An arginine projected from one of the helices that form this binding site on 4a-hydroxytetrahydrobiopterin dehydratase from Acidobacteriota. Arginine offers a partner three things: a positive charge, hydrogen-bond donors and a long stem to pack against.

Target: MTWIEKDNALEREIRTPDFLSAFNLVSRLVAPAEALNHHPDVAFGWGYVRIRLTTHDAGGLTDKDRTLAARIDEAIKPFAG

Starting antibody Fv: VH: DVQLQESGPSLVKPSQTLSLTCSVTGDFIGFILRSWIRKFPGNRLEYMGYVLVIFFPEYNPSLKSRISITRDTSKNQYYLDLNSVTTEDTATYYCANANGSYWGQGTLVTVSA VL: DIVLTQSPATLSVTPGNSVSLSCRASQSVSLFLHWYQQKSHESPRLLIKAASQRESGIPSRFSGSGSGTDFTLSINSVETEDFGMYFCQQLFTDHYTFGGGTKLEIK

Here is the predicted structure of the unmutated complex.
């Protein structure tokens, strides 16, 4: 499971067992985002989390997006089995 | 504006449990990662842990066997329990949000026989 | 644990001069480094987040730079109110750690 570069953004989808698992995965994104002061767009529902990283005021990808993507990968490792 | 205030005993005996409360005003405690940090004599800071949703606390590995951080959203408070304290746990304890932007005033806890 | 080594331990400066404080990490922390100021009898105050982002309300004489393992806090034209302790903190892992601090004192 890796990030896909699409439409000037990095996107990743993770499958989860249920809605509670999806919510718990999303909650693990909060600390990395706050620490970098850079925040993903996130959609989640029963069985999935979709994460999108872009720098809106730059109109596309920046090093912050890649930096946050790498940190997110470490934070969600237990879920990306 | 957001304010955090620590409360609890200033003196705890060895082997007892240190219990502290952080009262938060100006913010709902469920919106932000809530943390505890302590400062030892000699100016060394130690991050103790944070709580995110009820089910996923993250603790400093060196404290993991004896620390608990919990919340009561009806009181807008969160808590630190540190079991089996020794004199090495003497420190000023701070509550803070995890990104470091808001801190309580700190409370000195001395562990002494 | 990621160890942050701050240097010098003590820095004496005459107000009006500029200084740089160093924080070196034992492994890369990318941009996940904050700087704090703590004056006597006060709580820590966040100065710089994410290596270089000055926190709202912090005077422009404070700036941060670096990435990876080597980070610098610069204070241009130190004022008397700036004396105190300065700490770096890494947030790269879920086990956050602090540096040992640099004491900025009047020369």
């Amino acid at each position: 499971m890796t990030w896909i570069e699409k439409d000037n953004a990095l996107e990743r989808e993770i499958r989860t067992p249920d809605f509670l698992s999806a919510f718990n995965l999303v909650s693990r994104l909060v600390a990395p985002a706050e620490a970098l002061n850079h925040h993903p767009d996130v959609a989640f529902g029963w069985g999935y989390v979709r994460i999108r990283l872009t720098t809106h005021d730059a109109g596309g990808l920046t090093d912050k997006d890649r930096t946050l993507a790498a940190r997110i990968d470490e934070a969600i490792k237990p879920f990306a089995g | 504006d957001v304010q955090l205030q620590e409360s609890g005993p200033s003196l705890v005996k060895p082997s007892q449990t240190l219990s502290l409360t952080c009262s938060v005003t100006g913010d709902f405690i469920g919106f932000i990662l809530r943390s505890w940090i302590r400062k030892f004599p000699g100016n060394r800071l130690e991050y103790m842990g944070y709580v995110l949703v009820i089910f996923f606390p993250e603790y400093n590995p060196s404290l993991k066997s004896r620390i608990s951080i919990t919340r009561d959203t009806s009181k807008n408070q969160y808590y630190l329990d540190l079991n089996s304290v020794t004199t090495e746990d003497t420190a000023t304890y701070y509550c803070a949000n995890a990104n470091g932007s808001y801190w309580g005033q700190g409370t000195l806890v001395t562990v002494s026989a | 644990d990621i160890v942050l080594t701050q240097s010098p331990a003590t820095l004496s400066v005459t107000p009006g001069n500029s200084v740089s404080l160093s924080c070196r990490a034992s492994q890369s922390v990318s941009l996940f480094l904050h700087w704090y100021q703590q004056k006597s009898h006060e709580s820590p105050r966040l100065l710089i987040k994410a290596a270089s982002q000055r926190e709202s309300g912090i005077p422009s004489r404070f700036s941060g730079s670096g990435s990876g393992t080597d980070f610098t806090l610069s204070i241009n034209s130190v004022e008397t109110e700036d004396f105190g302790m300065y700490f770096c903190q890494q947030l790269f892992t879920d086990h956050y750690t602090f540096g040992g601090g640099t004491k900025l004192e009047i020369k």

Binder residues are marked HC (heavy chain) or LC (light chain), unmarked residues are the target's, and numbering runs sequentially along each chain. No experiments stand behind these structures or outcomes; all are predictions.

At the start, that arginine, R71, met LC F32, LC F92 and LC D94. The light chain also covered A35 and L36, while HC L33 lay against V30 and A31 and HC E58 paired with R28. Each mutant was built on the best design so far, the baseline, and compared with it.

## Mutant 1: LC D94G

As a result of LC D94G, predicted affinity decreased. The CDR-L3 aspartate had formed a salt bridge with R71, and the mutant could not be placed confidently on the target. Glycine removed the charge and may also have loosened the loop.

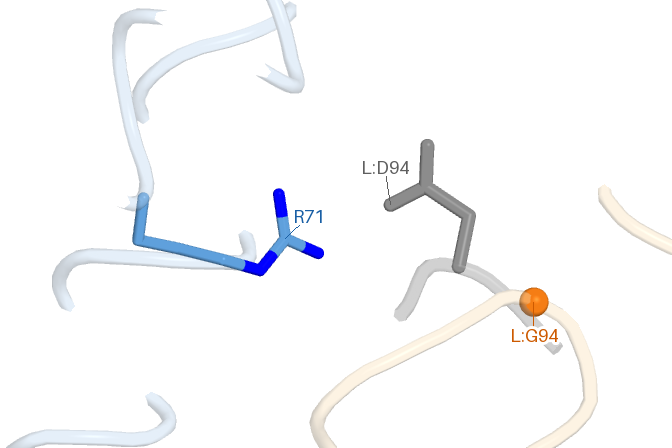
LC D94G beside target R71, with the old side chain gray, the new one orange and the target blue. Here and below, any dashes link polar atoms that lie close in one sampled model; some don't hold up in repeat predictions, and the text doesn't count them.

## Mutant 2: LC F32L + LC F92V

With LC F32L + LC F92V, binding was expected to suffer. LC F32 in CDR-L1 had rested against A35, L36, T67 and R71, while the backbone of LC F92 in CDR-L3 hydrogen-bonded to R71. No reliable pose emerged to show which smaller side chain was responsible.

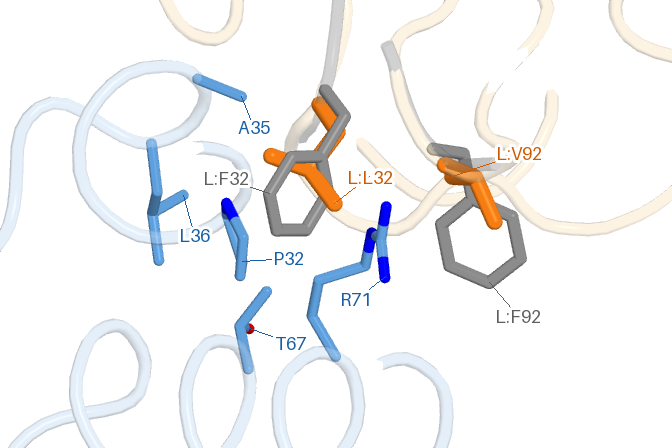
LC F32L + LC F92V with target P32, A35, L36, T67 and R71.

## Mutant 3: HC I54N

The HC I54N mutant was predicted to associate more readily and became the baseline. Neither side chain at this CDR-H2 position held a steady target contact, so the benefit was probably indirect. HC F56 gained packing with F23, LC L31 reached T67, and the LC L91 backbone bonded to R71, although LC Q53 lost its hydrogen bond to N37.

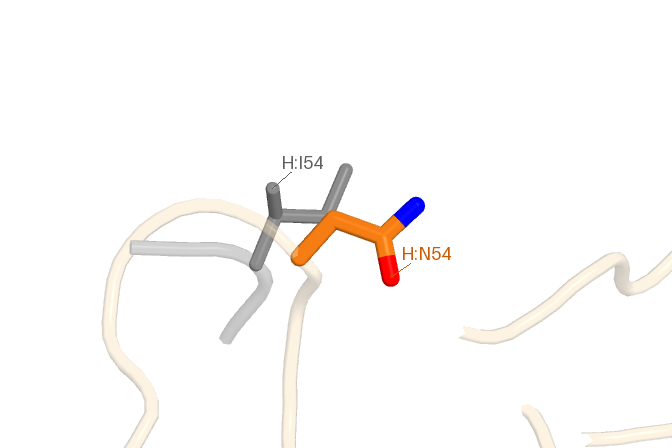
HC I54N, with no target residue near enough to draw.

## Mutant 4: LC F32Y

Predicted affinity for LC F32Y went down. The phenylalanine had nestled among P32, A35, L36, T67 and R71, and tyrosine left the pose uncertain. This baseline may not have accommodated the added hydroxyl, which needs a partner when buried.

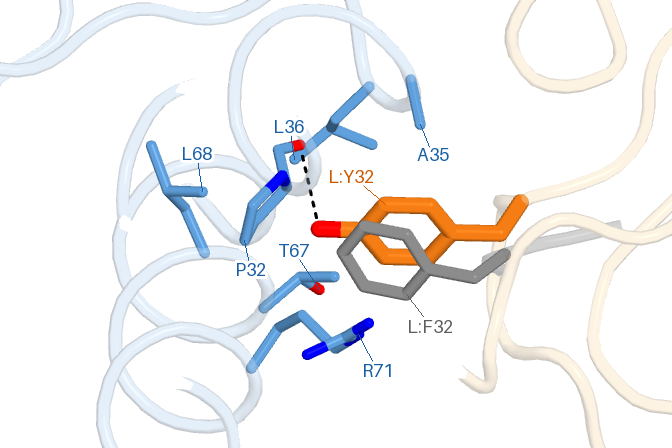
LC F32Y among target P32, A35, L36, T67, L68 and R71.

## Mutant 5: LC K49F

The sequence containing LC K49F was modelled as binding about as tightly as the baseline and was not kept. The framework lysine had only grazed N37. Phenylalanine brushed A35 and N37 while LC L31 left L36, so one marginal contact apparently replaced another.

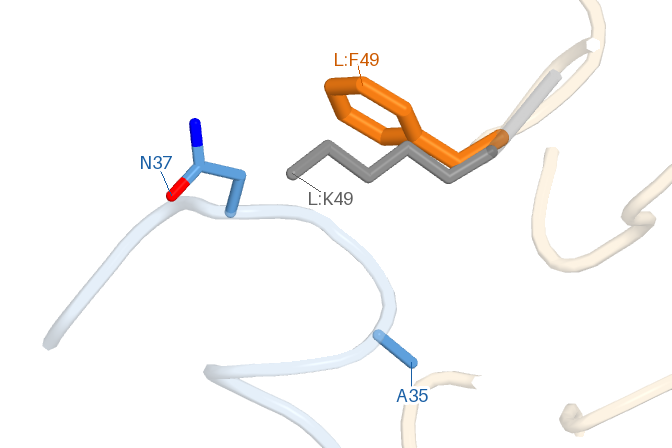
LC K49F near target A35 and N37.

## Mutant 6: HC F56Y + HC N99Y

HC F56Y + HC N99Y lowered computed affinity. HC F56 in CDR-H2 had covered L20, F23 and N24, and HC N99 in CDR-H3 had just reached E34. Either a hydroxyl beside that largely nonpolar patch or extra bulk in CDR-H3 could have hurt, but there was no dependable pose to consult.

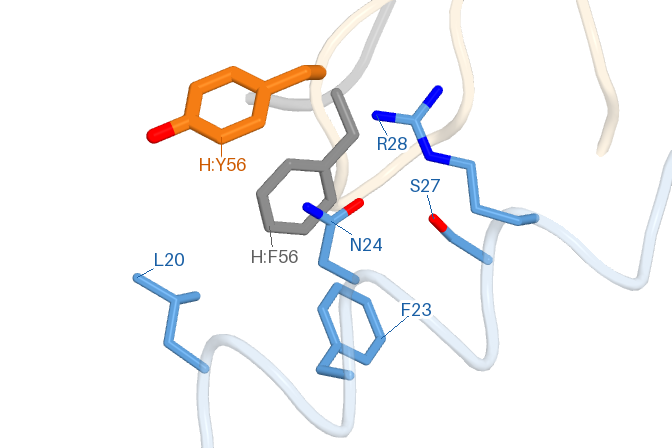
HC F56Y, laid onto the earlier design's pose, with target L20, F23, N24, S27 and R28.

## Mutant 7: LC F32W + LC F92L

With LC F32W + LC F92L, binding was expected to be severely compromised. Tryptophan may have crowded the space between L36 and R71, while leucine removed a ring that had lain on R71 and E74. The mutant had no convincing pose, and the two effects could not be separated.

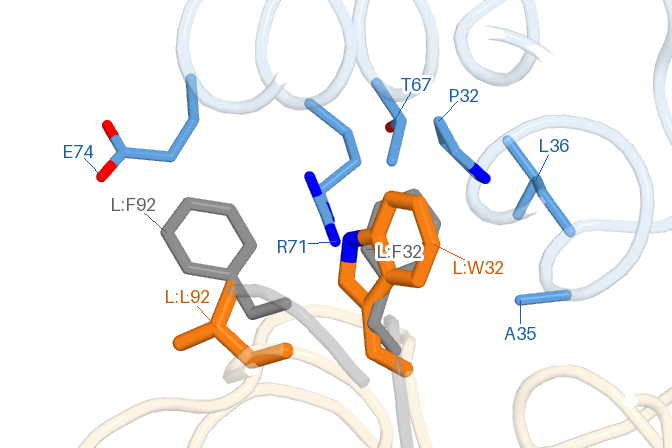
LC F32W + LC F92L with target P32, A35, L36, T67, R71 and E74.

## Mutant 8: HC F56R + LC Y96W

The HC F56R + LC Y96W mutant was predicted to associate less readily. The new arginine abandoned L20, F23 and N24 and lay against R28, where like charges probably repelled. The CDR-L3 tryptophan settled on A31 and hydrogen bonds to E34 and N37 returned, but LC L91 lost its bond to R71.

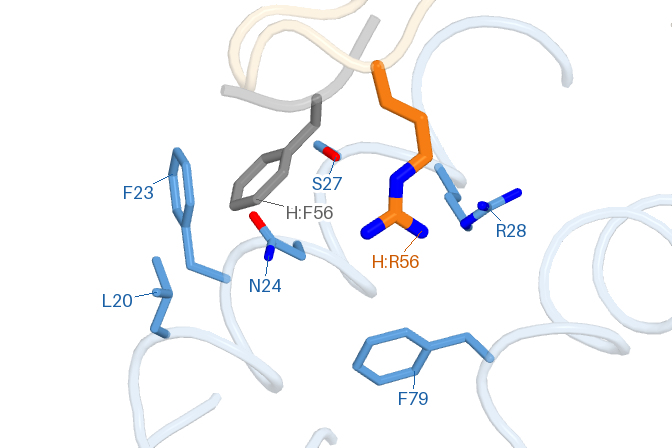
HC F56R with target L20, F23, N24, S27, R28 and F79.

## Mutant 9: LC F92P

Predicted affinity for LC F92P fell. The phenylalanine had touched R71 and E74 while its backbone bonded to R71. Proline removed the ring and may have bent that backbone, though the resulting pose was too uncertain to tell.

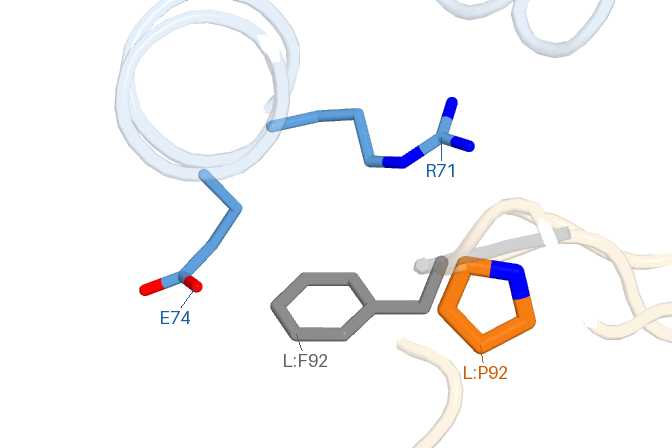
LC F92P beside target R71 and E74.

## Mutant 10: LC Q53E

The sequence containing LC Q53E bound with essentially unchanged predicted tightness and was set aside. This CDR-L2 position traded a hydrogen bond to the L36 backbone for a salt bridge with K64, and LC D94 gained one with R28. LC L31 and LC A50 both came off L36, perhaps cancelling those gains.

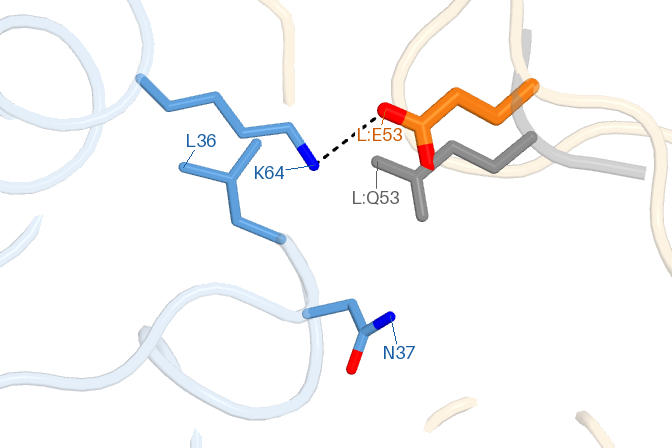
LC Q53E with target L36, N37 and K64.

## Mutant 11: LC F32S + LC D94P

As a result of LC F32S + LC D94P, predicted affinity dropped sharply, and no trustworthy pose remained. Serine was probably too small to replace the ring's packing, and proline could not form a salt bridge. Two partners of R71 had been removed together.

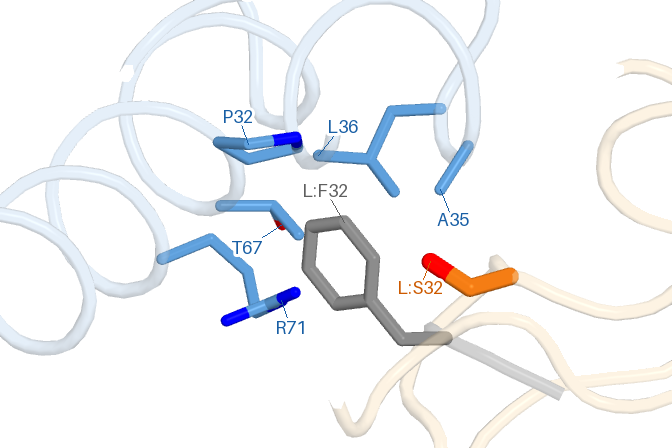
LC F32S among target P32, A35, L36, T67 and R71.

## Mutant 12: LC F32L

With LC F32L alone, binding was expected to stay about the same, and the baseline stood. Leucine missed P32 but retained A35, L36, T67 and R71. Other light-chain residues gained contact with D63, T67 and A70 and lost it with L36. This tolerance cast suspicion on LC F92V in mutant 2, although that baseline differed.

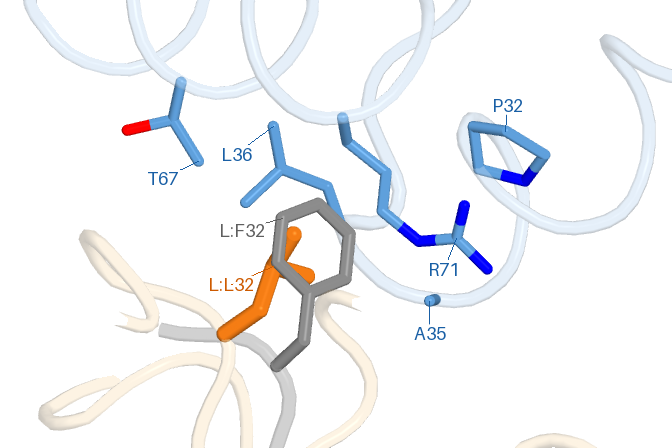
LC F32L among target P32, A35, L36, T67 and R71.

## Mutant 13: HC F55G + LC S30Y

The HC F55G + LC S30Y mutant was predicted to associate more readily, and both mutations were carried forward. In CDR-L1, tyrosine packed against A70 where serine had merely skimmed T67. HC position 55 made no steady contact either way, but glycine may have let CDR-H2 resettle: HC V53 reached S27 and V30, HC N54 bonded to N24, and HC F56 left F23 and N24. Neither mutation was tested alone.

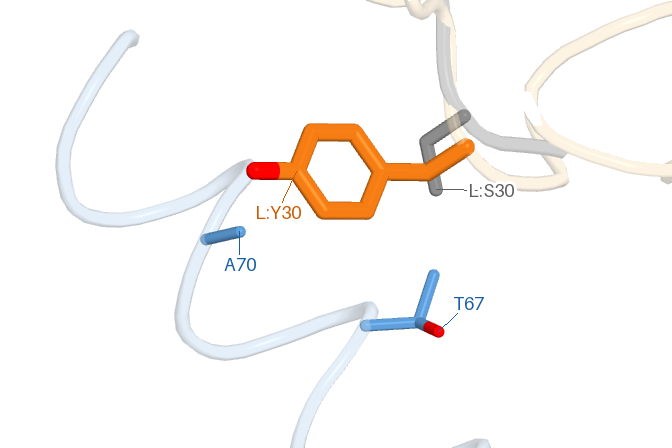
LC S30Y beside target T67 and A70.

## Mutant 14: HC E58Y + LC F92E

Predicted affinity for HC E58Y + LC F92E went down steeply. The CDR-H2 tyrosine forfeited the salt bridge with R28 and found no steady replacement. LC E92 kept the backbone bond to R71 but lost the ring's packing on A70 and R71, and nearby E74 may have repelled it. Other light-chain contacts with T67, A70 and R71 also disappeared.

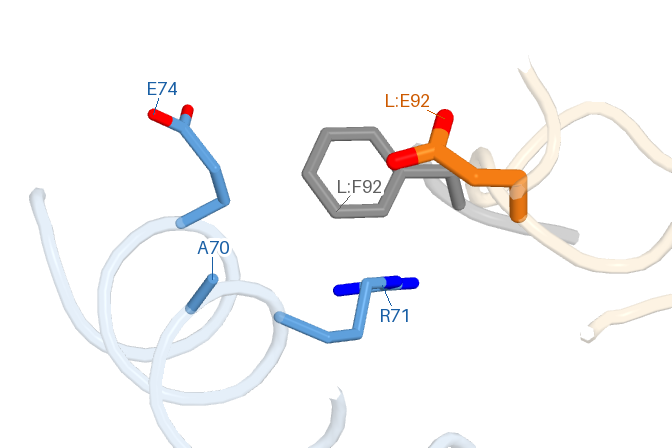
LC F92E with target A70, R71 and E74.

## Mutant 15: HC N54D

The sequence containing HC N54D was modelled as binding more loosely. By now the asparagine lay against F23 and S27 and hydrogen-bonded to N24. Aspartate kept only F23, plausibly because its side chain cannot donate a hydrogen bond. R28 gained contact with HC L52 but lost its salt bridge with LC D94.

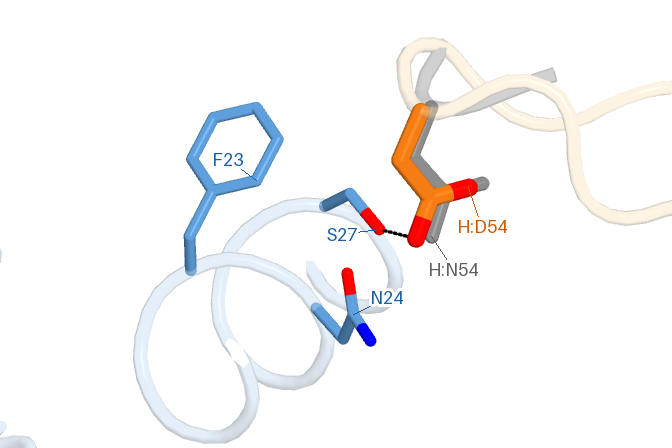
HC N54D with target F23, N24 and S27.

## Mutant 16: LC H34R + LC L91F

LC H34R + LC L91F greatly decreased computed affinity. Both original residues, from CDR-L1 and CDR-L3, had pressed against A35, and the LC L91 backbone had bonded to R71. Larger side chains may have crowded the alanine, but the mutant could not be positioned with confidence.

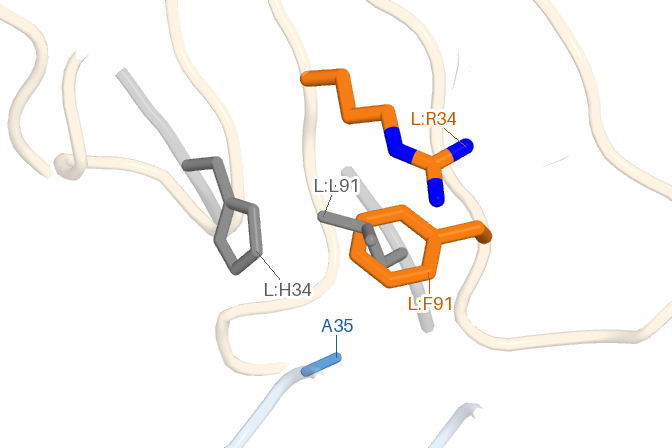
LC H34R + LC L91F around target A35.

## Mutant 17: LC F32Y

When LC F32Y was made on this baseline, predicted binding improved, and the mutation was kept. Tyrosine preserved the ring's packing and added a hydrogen bond to the P32 backbone, although LC Q53 lost one to N37. The same change had hurt in mutant 4, so the intervening HC F55G + LC S30Y may have positioned the hydroxyl to find a partner.

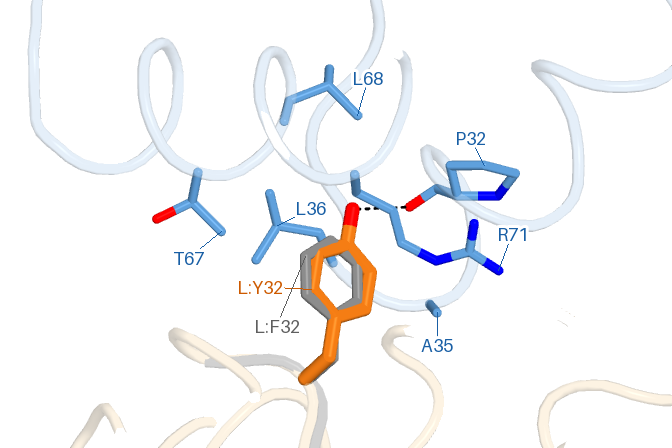
LC F32Y with target P32, A35, L36, T67, L68 and R71.

## Mutant 18: HC I29S + LC K49F

The HC I29S + LC K49F mutant was predicted to associate more readily and became the baseline. LC position 49 exchanged a hydrogen bond to the E34 backbone for packing against N37, LC Y30 gained T67, and LC Q53 released the L36 backbone. HC position 29 in CDR-H1 had no steady contact before or after. LC K49F had been neutral on an earlier baseline, and the contacts did not reveal which mutation helped here.

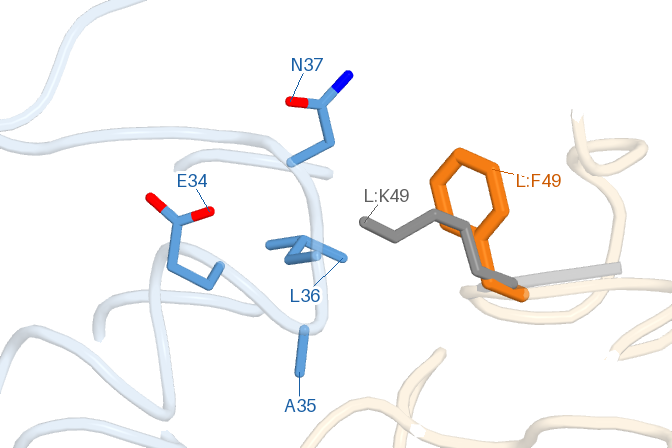
LC K49F with target E34, A35, L36 and N37.

## What the predictions favored

Mutant 18 was the best design, predicted to bind far better than the start. It carried HC I29S + HC I54N + HC F55G + LC S30Y + LC F32Y + LC K49F.

Final design: VH: DVQLQESGPSLVKPSQTLSLTCSVTGDFSGFILRSWIRKFPGNRLEYMGYVLVNGFPEYNPSLKSRISITRDTSKNQYYLDLNSVTTEDTATYYCANANGSYWGQGTLVTVSA VL: DIVLTQSPATLSVTPGNSVSLSCRASQSVYLYLHWYQQKSHESPRLLIFAASQRESGIPSRFSGSGSGTDFTLSINSVETEDFGMYFCQQLFTDHYTFGGGTKLEIK

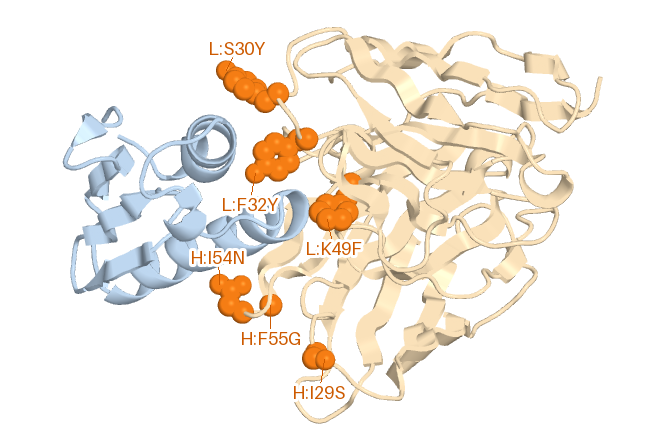
The whole final complex, with the target pale blue, the binder pale orange and side chains that differ from the start as orange spheres.

The predictions favored surrounding R71 with an acid at LC 94, backbone hydrogen bonds from LC 91 and LC 92, and phenylalanine at LC 92. LC 32 suited a side chain able to span A35, L36, T67 and R71: phenylalanine or leucine served, and tyrosine did better only where it bonded to P32. Rings at LC 30 and LC 49 extended the packing to A70 and N37, though each was adopted with another mutation.

On the heavy chain, the favored design placed leucine at HC 33 against V30 and A31, an acid at HC 58 opposite R28, and a neutral amide at HC 54, next to a glycine, bonding to N24 and S27.

Single mutations argued against glycine at LC 94, proline at LC 92 and aspartate at HC 54. Paired mutations warned, less specifically, against positive charge near R28, losing the HC 58 acid, an acid near E74, extra bulk around A35, and very small or very large side chains at LC 32.